The target is phosphoribosylglycinamide formyltransferase.

Target sequence: MSLKIGVLGSTRGTALQGVIDAIEGGTLDVEIALIVSDKATAPILQRAADHNIPSAFLSPAGLTREVYDAQVTEALQNAGVQLVLLIGYMRIVSASFVEAWRGRLLNVHPSLLPAFGGKMNKSVHEAVLAAGVTETGCTIHQVTEDVDAGPIVLQKRCAVLPDDTVDSLKDRVQALEQVAFVEVLQGWRV

Starting minibinder: MDLYDILYAVNMEDLKVYKVYNGVKANTDPKDPKAQKIIGKLEGIIIRLTEIENELIDMILEQE

Predicted complex (target, then binder):
């Protein structure tokens, strides 16, 4: 039986495309059972529709974090999800969500953690460029109650080039993230 | 400070309020009306923080 994964995303979900391509290309035996977004207009939902992947918008409006996360868990469980990926998910998950999915909940951070933790998206790349370092990358880690601090599953490295902008560095790291998720999923055992 | 920085800051404060809320719920008598009043107020704060987070995400999506 193929591993069934769920994905939570608030934005484009660019890193997920590598997984989709590998599944469609026959090099990854994984099923994306459900993509959930907290935003009705998140482009990751269009990505799901474009690839005939089941998806849902679940609104957090009027809900506490714990109540919302319980609804997300129910949707993922009803879809038979065994592993959850956070890809551009802009909400911090509740302690009860972490417990429900402990050992089965992965996030990607666009730096070589612990370096440049505590930042999101473009702010990470801005900090990398400002620091003048010549190497960065991405980190796939298990999610725990400590933000950006769970056990590292995989890191991939790339250069920071002298002429990089925030956008060019972001694009390079996002390409790494696509490869990183495929590698993690190829090795994943339930 | 850009929208991602603001969102991260709000998320961190939301998490702190959530930890207080859980601590109060776990350590009080559910029949104590004073405790239940405070729990209700904490829930209201959490819901308002969620509203701010949702609007910030909307603004981020509009920029992109």
């Amino acid at each position: 039986m193929s591993l069934k994964i769920g994905v939570l995303g608030s934005t484009r979900g660019t890193a997920l495309q590598g997984v989709i391509d590998a599944i469609e290309g026959g090099t990854l035996d994984v099923e994306i059972a459900l993509i959930v977004s907290d935003k009705a207009t998140a482009p990751i939902l269009q990505r799901a529709a474009d690839h005939n992947i089941p998806s849902a918008f679940l609104s957090p409006a009027g809900l506490t974090r714990e109540v919302y996360d319980a609804q997300v868990t129910e949707a993922l469980q009803n879809a038979g999800v065994q592993l959850v990926l956070l890809i551009g998910y802009m909400r911090i998950v509740s302690a009860s969500f972490v417990e429900a999915w402990r050992g089965r909940l992965l996030n990607v951070h666009p730096s070589l953690l612990p370096a440049f933790g505590g930042k999101m998206n473009k702010s990470v790349h801005e900090a990398v460029l400002a620091a003048g370092v010549t190497e960065t990358g991405c980190t796939i880690h298990q999610v725990t109650e400590d933000v950006d601090a769970g056990p590292i599953v995989l890191q991939k490295r790339c250069a920071v080039l002298p002429d990089d902008t925030v956008d060019s560095l972001k694009d390079r790291v996002q390409a790494l993230e696509q490869v990183a998720f495929v590698e993690v999923l190829q090795g994943w055992r339930v | 400070m850009d929208l991602y920085d603001i969102l991260y800051a709000v998320n961190m404060e939301d998490l702190k309020v959530y930890k207080v809320y859980n601590g109060v719920k776990a350590n009080t008598d559910p029949k104590d009306p004073k405790a239940q009043k405070i729990i209700g107020k904490l829930e209201g704060i959490i819901i308002r923080l969620t509203e701010i987070e949702n609007e910030l995400i909307d603004m981020i999506l509009e920029q992109e």

All structures and binding outcomes here are computer predictions, not measurements.

I46Q, in the binder's second helix, ranks far higher than the start and becomes the working design. Glutamine lies against target T64 just as isoleucine does, while elsewhere binder N11 gains a hydrogen bond to the target's I92 backbone. A polar side chain may suit this threonine neighbor better, though the local contacts don't explain so large a gain.

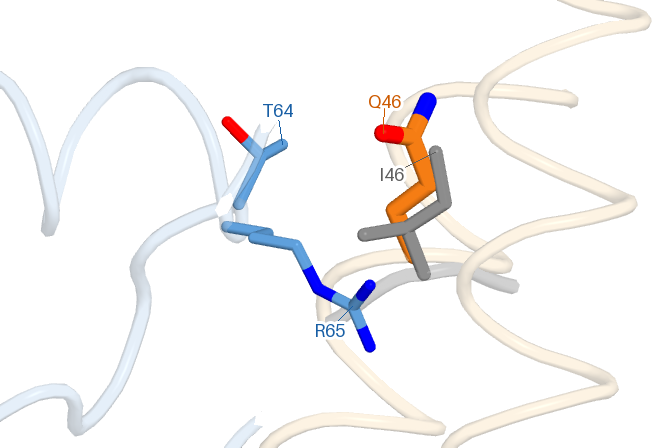
I46Q beside target T64 and R65, with the old side chain gray, the new one orange and target residues blue. These views use one predicted model apiece and draw its polar contacts as dashes; the description keeps to bonds found in a majority of the models.

With L7W, in the first helix, predicted affinity decreases sharply. Tryptophan keeps leucine's contact with target M90, bonds to its backbone and reaches M120, but binder N11 loses its own bond to that backbone. The large ring probably disturbs its neighbors.

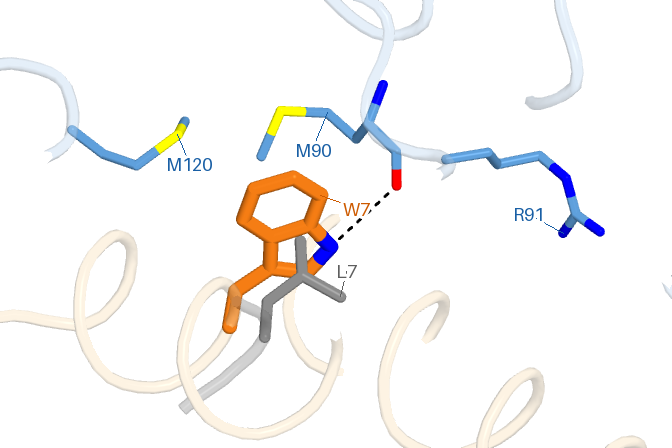
L7W with target M90, R91 and M120.

D2N plus Y18D is predicted to improve binding, and both substitutions are carried forward. In the binder's N-terminal loop, asparagine keeps the hydrogen bond to target S123 and replaces a likely repulsion from E126 with another hydrogen bond. On the first helix, D18 gives up tyrosine's contacts with target S94 and S96 and puts a negative charge near E66. D2N looks the more favorable chemically, but neither is tested alone.

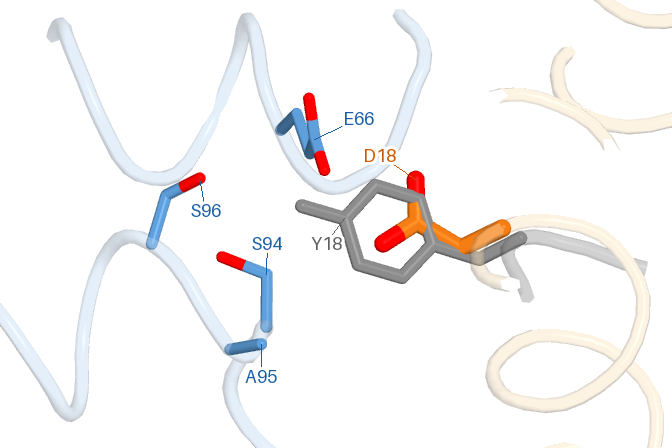
Y18D near target E66, S94, A95 and S96.

The first-helix pair D5L and L15W ranks far lower than the working design. Leucine still touches target S123 but cannot make aspartate's hydrogen bond. Tryptophan spreads from target I92 onto R65 and V147, and binder N11 loses its bond to R65. Either the lost polarity or the added bulk could be responsible.

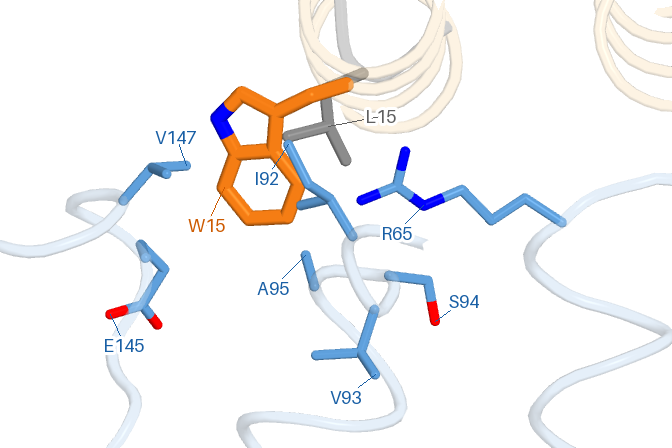
L15W among target R65, I92, V147 and their neighbors.

Combining L15W with T50I is predicted to impair binding. On the second helix, isoleucine touches more of the target, at T64 and R65, but lacks the hydroxyl that bonds to the L63 backbone. Binder W15 again reaches target V147, while binder N11 loses its bonds to target R65 and I92. Extra packing seems a poor exchange for these hydrogen bonds.

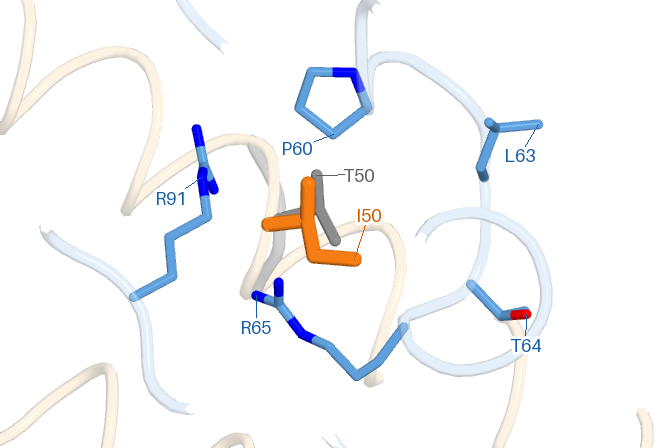
T50I with target P60, L63, T64, R65 and R91.

A variant carrying N2S and N11Q ranks worse. Serine holds on to target S123 but not E126. In the first helix, N11 bonds to target R65 and the backbones of M90 and I92; of these bonds, glutamine keeps only the one to M90. Its extra methylene may carry the amide out of position.

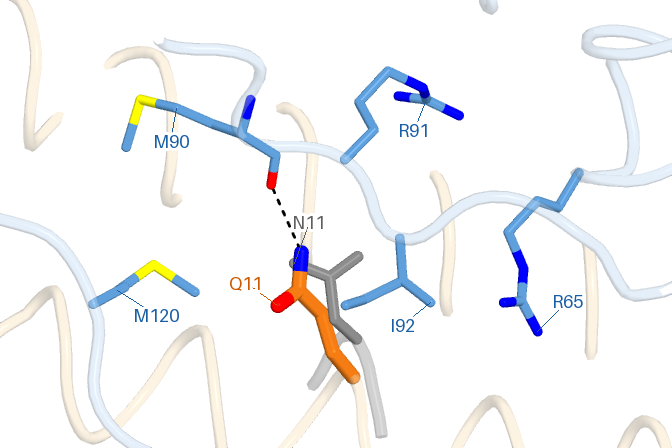
N11Q against target R65, M90, R91, I92 and M120.

D5N with E53H is predicted to bind much more weakly. N5 preserves the hydrogen bond to target S123. On the second helix, histidine trades glutamate's salt bridges to target R65 and R91 for packing against M90 and R91 and a bond to the M90 backbone. Removing an acid from these arginines is the likelier cause, although D5N may contribute.

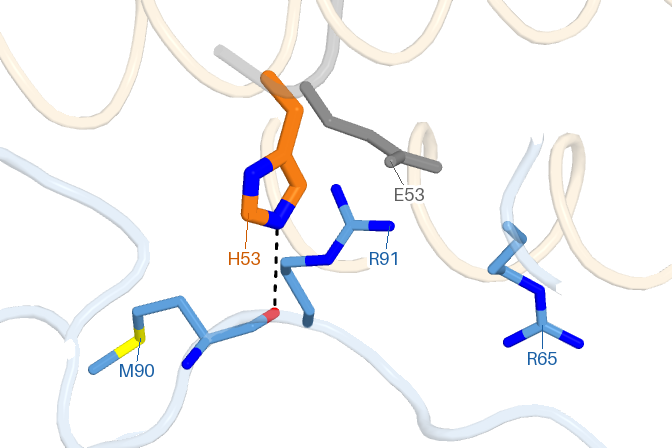
E53H beside target R65, M90 and R91.

Y4E and I57D, one on each helix, together rank far worse. Glutamate makes hydrogen bonds along target N121 to S123 but abandons tyrosine's contact with M120. Aspartate forms a salt bridge with target K39 and no longer touches R91. Binder N11 also loses bonds to target R65 and M90. Charges may be costly to bury near these methionines, even when they find partners.

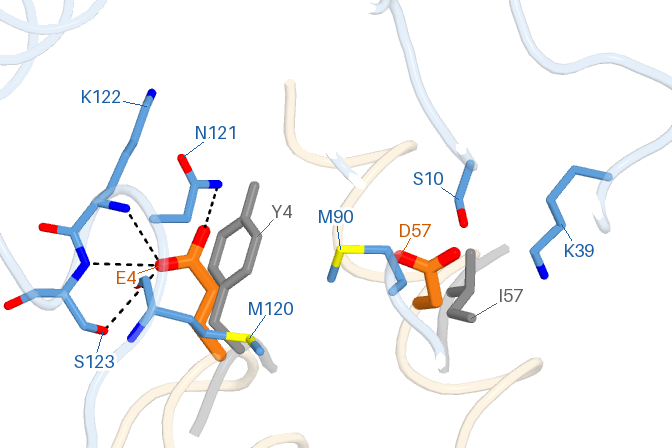
Y4E and I57D with target residues including K39, M90 and M120 to S123.

For N11D alone, predicted affinity decreases. Aspartate forms a salt bridge with target R65, but the bonds to the M90 and I92 backbones disappear. Asparagine can both donate and accept hydrogen bonds, whereas aspartate only accepts them, which suggests that this site needs the donor too.

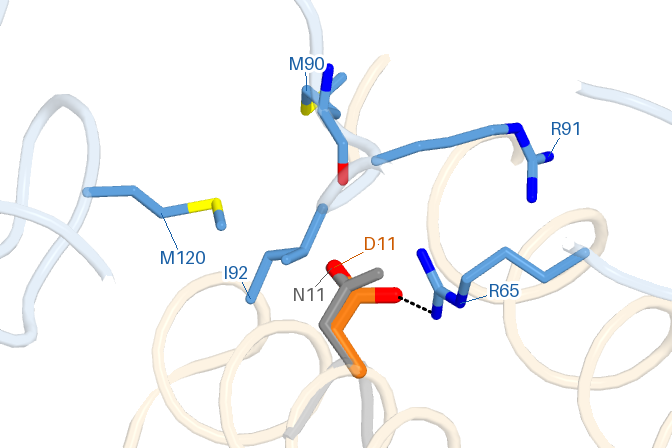
N11D facing target R65, M90, R91, I92 and M120.

N11W ranks much lower than the working design. The indole bonds to the target's M90 backbone and adds packing against M90 and M120, yet it loses asparagine's bonds to R65 and I92. Covering more surface apparently cannot replace a compact polar fit.

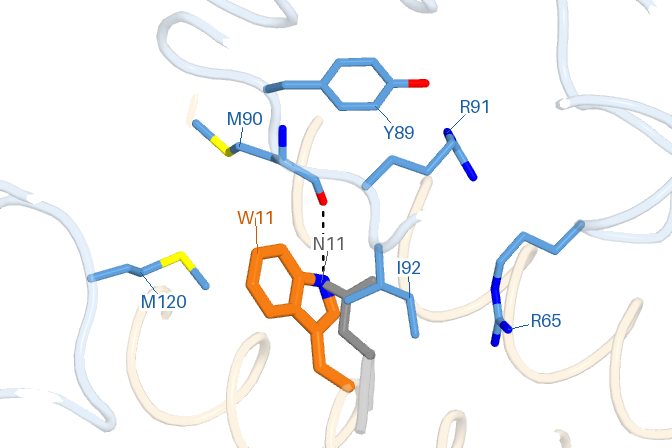
N11W with target R65, Y89 to I92 and M120.

Pairing Y4F with N11W is predicted to impair binding severely. Phenylalanine keeps tyrosine's contacts with target M120, N121 and K122, and tryptophan behaves as before. Since N11W alone causes a large drop, this variant says little about the tyrosine hydroxyl.

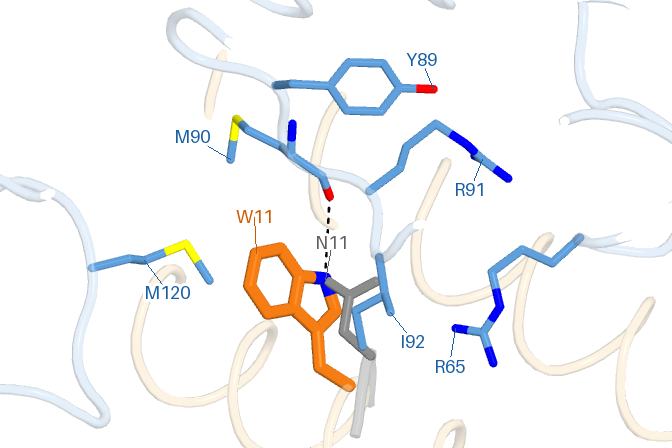
N11W in the Y4F variant, near target R65, Y89 to I92 and M120.

N2F leaves predicted affinity essentially unchanged, so the working design keeps asparagine. Phenylalanine loses the bonds to target S123 and E126 and finds no lasting partner, while binder M1 picks up contacts with target K122 and S123. The end of the chain may be flexible enough to compensate.

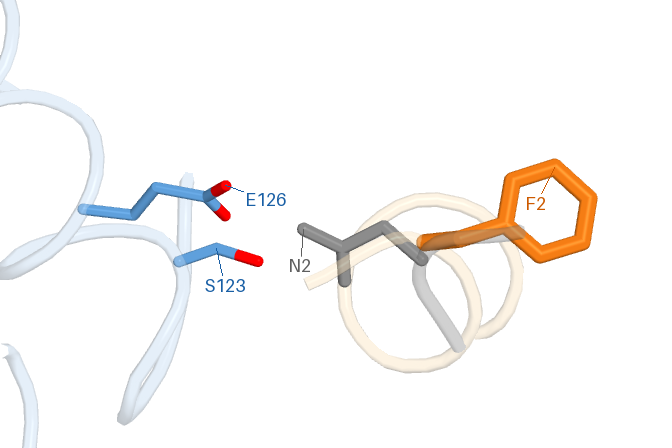
N2F with target S123 and E126.

With N11F, the binder is predicted to bind far more weakly. The ring rests against target M90, R91 and I92 but makes none of asparagine's hydrogen bonds. Every replacement tried here breaks at least part of that network, and the aromatic ones fare worst, plausibly because they also add the most bulk.

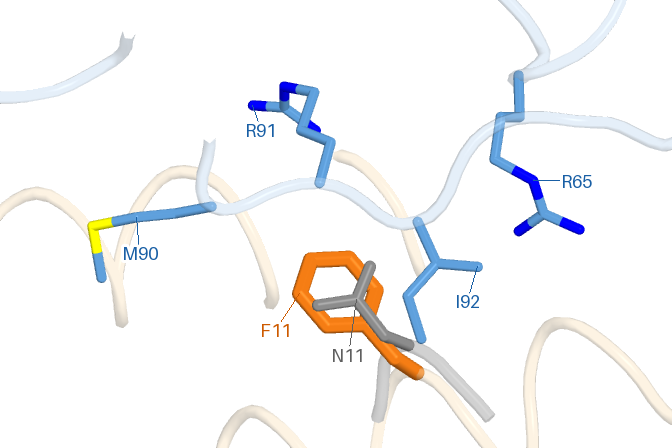
N11F against target R65, M90, R91 and I92.

L15W together with N22K ranks lower. Farther along the first helix, lysine turns a hydrogen bond with target E66 into a salt bridge and also bonds to S96. Tryptophan stays on target I92 and reaches E145, but binder N11 loses its bond to the I92 backbone. All the L15W variants disturb N11 and rank worse, which points to the tryptophan without isolating it.

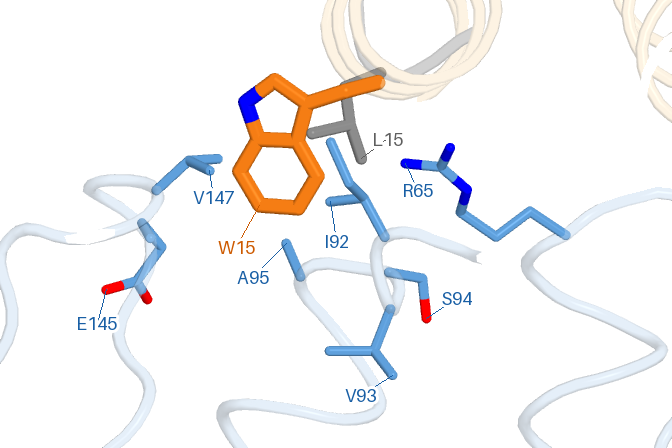
L15W near target I92, E145, V147 and surrounding residues.

With L7M and D18L, both in the first helix, predicted affinity increases, and the pair joins the working design. Methionine touches target M90 and M120, as leucine does just before the change. L18 keeps the contact with target E66 while removing the neighboring negative charge. Relief of that repulsion is a reasonable explanation, and flexible methionine may also fit better, but their shares cannot be separated.

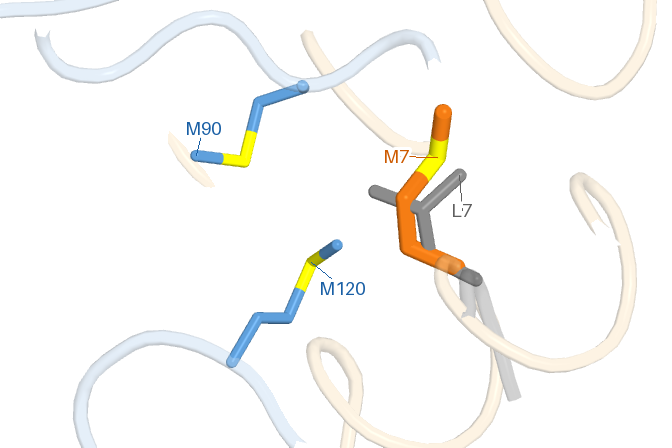
L7M with target M90 and M120.

D14K plus N54Q ranks far below this new working design. On the first helix, lysine replaces a salt bridge to target R65 with a positive charge near both R65 and R91. On the second, glutamine gains bonds to target D38 and K39 but loses asparagine's bond to R91. The charge reversal looks the more damaging, though both substitutions take partners away from the arginines.

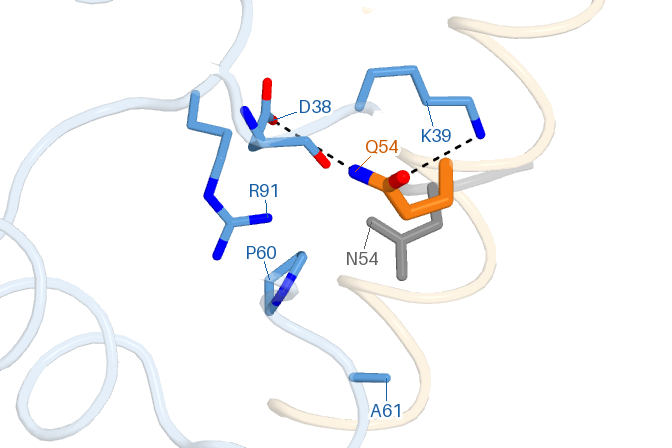
N54Q among target D38, K39, P60, A61 and R91.

I47A with E64Q is predicted to bind more weakly. Alanine, on the second helix, retains little of isoleucine's contact with target G62. At the binder's C-terminus, glutamine only grazes target R12 and K170, where glutamate forms salt bridges. Either loss could account for the result.

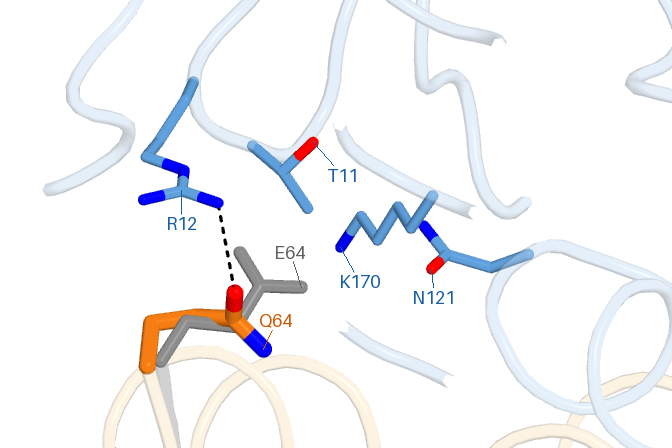
E64Q near target T11, R12, N121 and K170.

The best design in the series carries D2N, L7M, Y18L (by way of Y18D) and I46Q. It ranks far higher than the start, and its interface is modelled with confidence.

Final sequence: MNLYDIMYAVNMEDLKVLKVYNGVKANTDPKDPKAQKIIGKLEGIQIRLTEIENELIDMILEQE

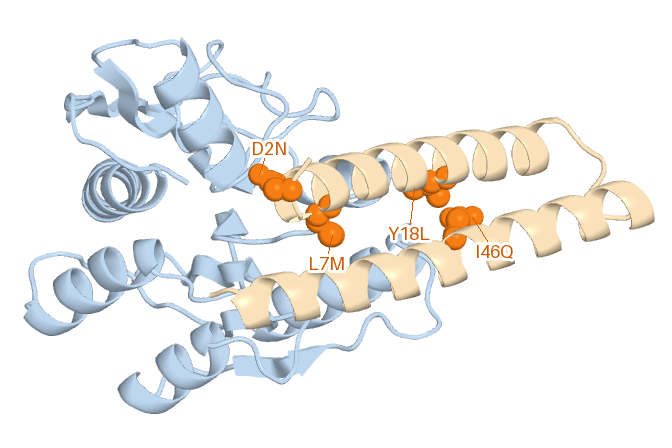
The whole final complex, with the target pale blue, the binder pale orange and side chains that differ from the start as orange spheres.

The predictions favor a binder that satisfies target R65, R91 and the nearby backbone. The clearest requirement is asparagine at binder position 11, supported by single substitutions. Paired substitutions suggest keeping acids at binder positions 14 and 53 for those arginines, with N54 alongside, and an acid at 64 for target R12 and K170. They also support the hydrogen bonds from binder D5 to target S123 and from binder T50 to the target's L63 backbone.

Around this polar center, the favored binder has an aromatic ring at 4, methionine at 7 and isoleucine at 57 against the target's M90 and M120 patch, leucine at 15 on target I92, and isoleucine at 47 on target G62. Glutamine is strongly preferred to isoleucine at binder position 46. Uncharged residues appear to suit binder positions 2 and 18, near target E126 and E66, with some freedom at 2.

The predictions argue against aromatics at binder position 11, tryptophan at 7 and probably 15, positive charge beside the target's arginines, and acids at binder positions 4 and 57 together. Added contacts are not favored when they cost binder N11 its hydrogen bonds.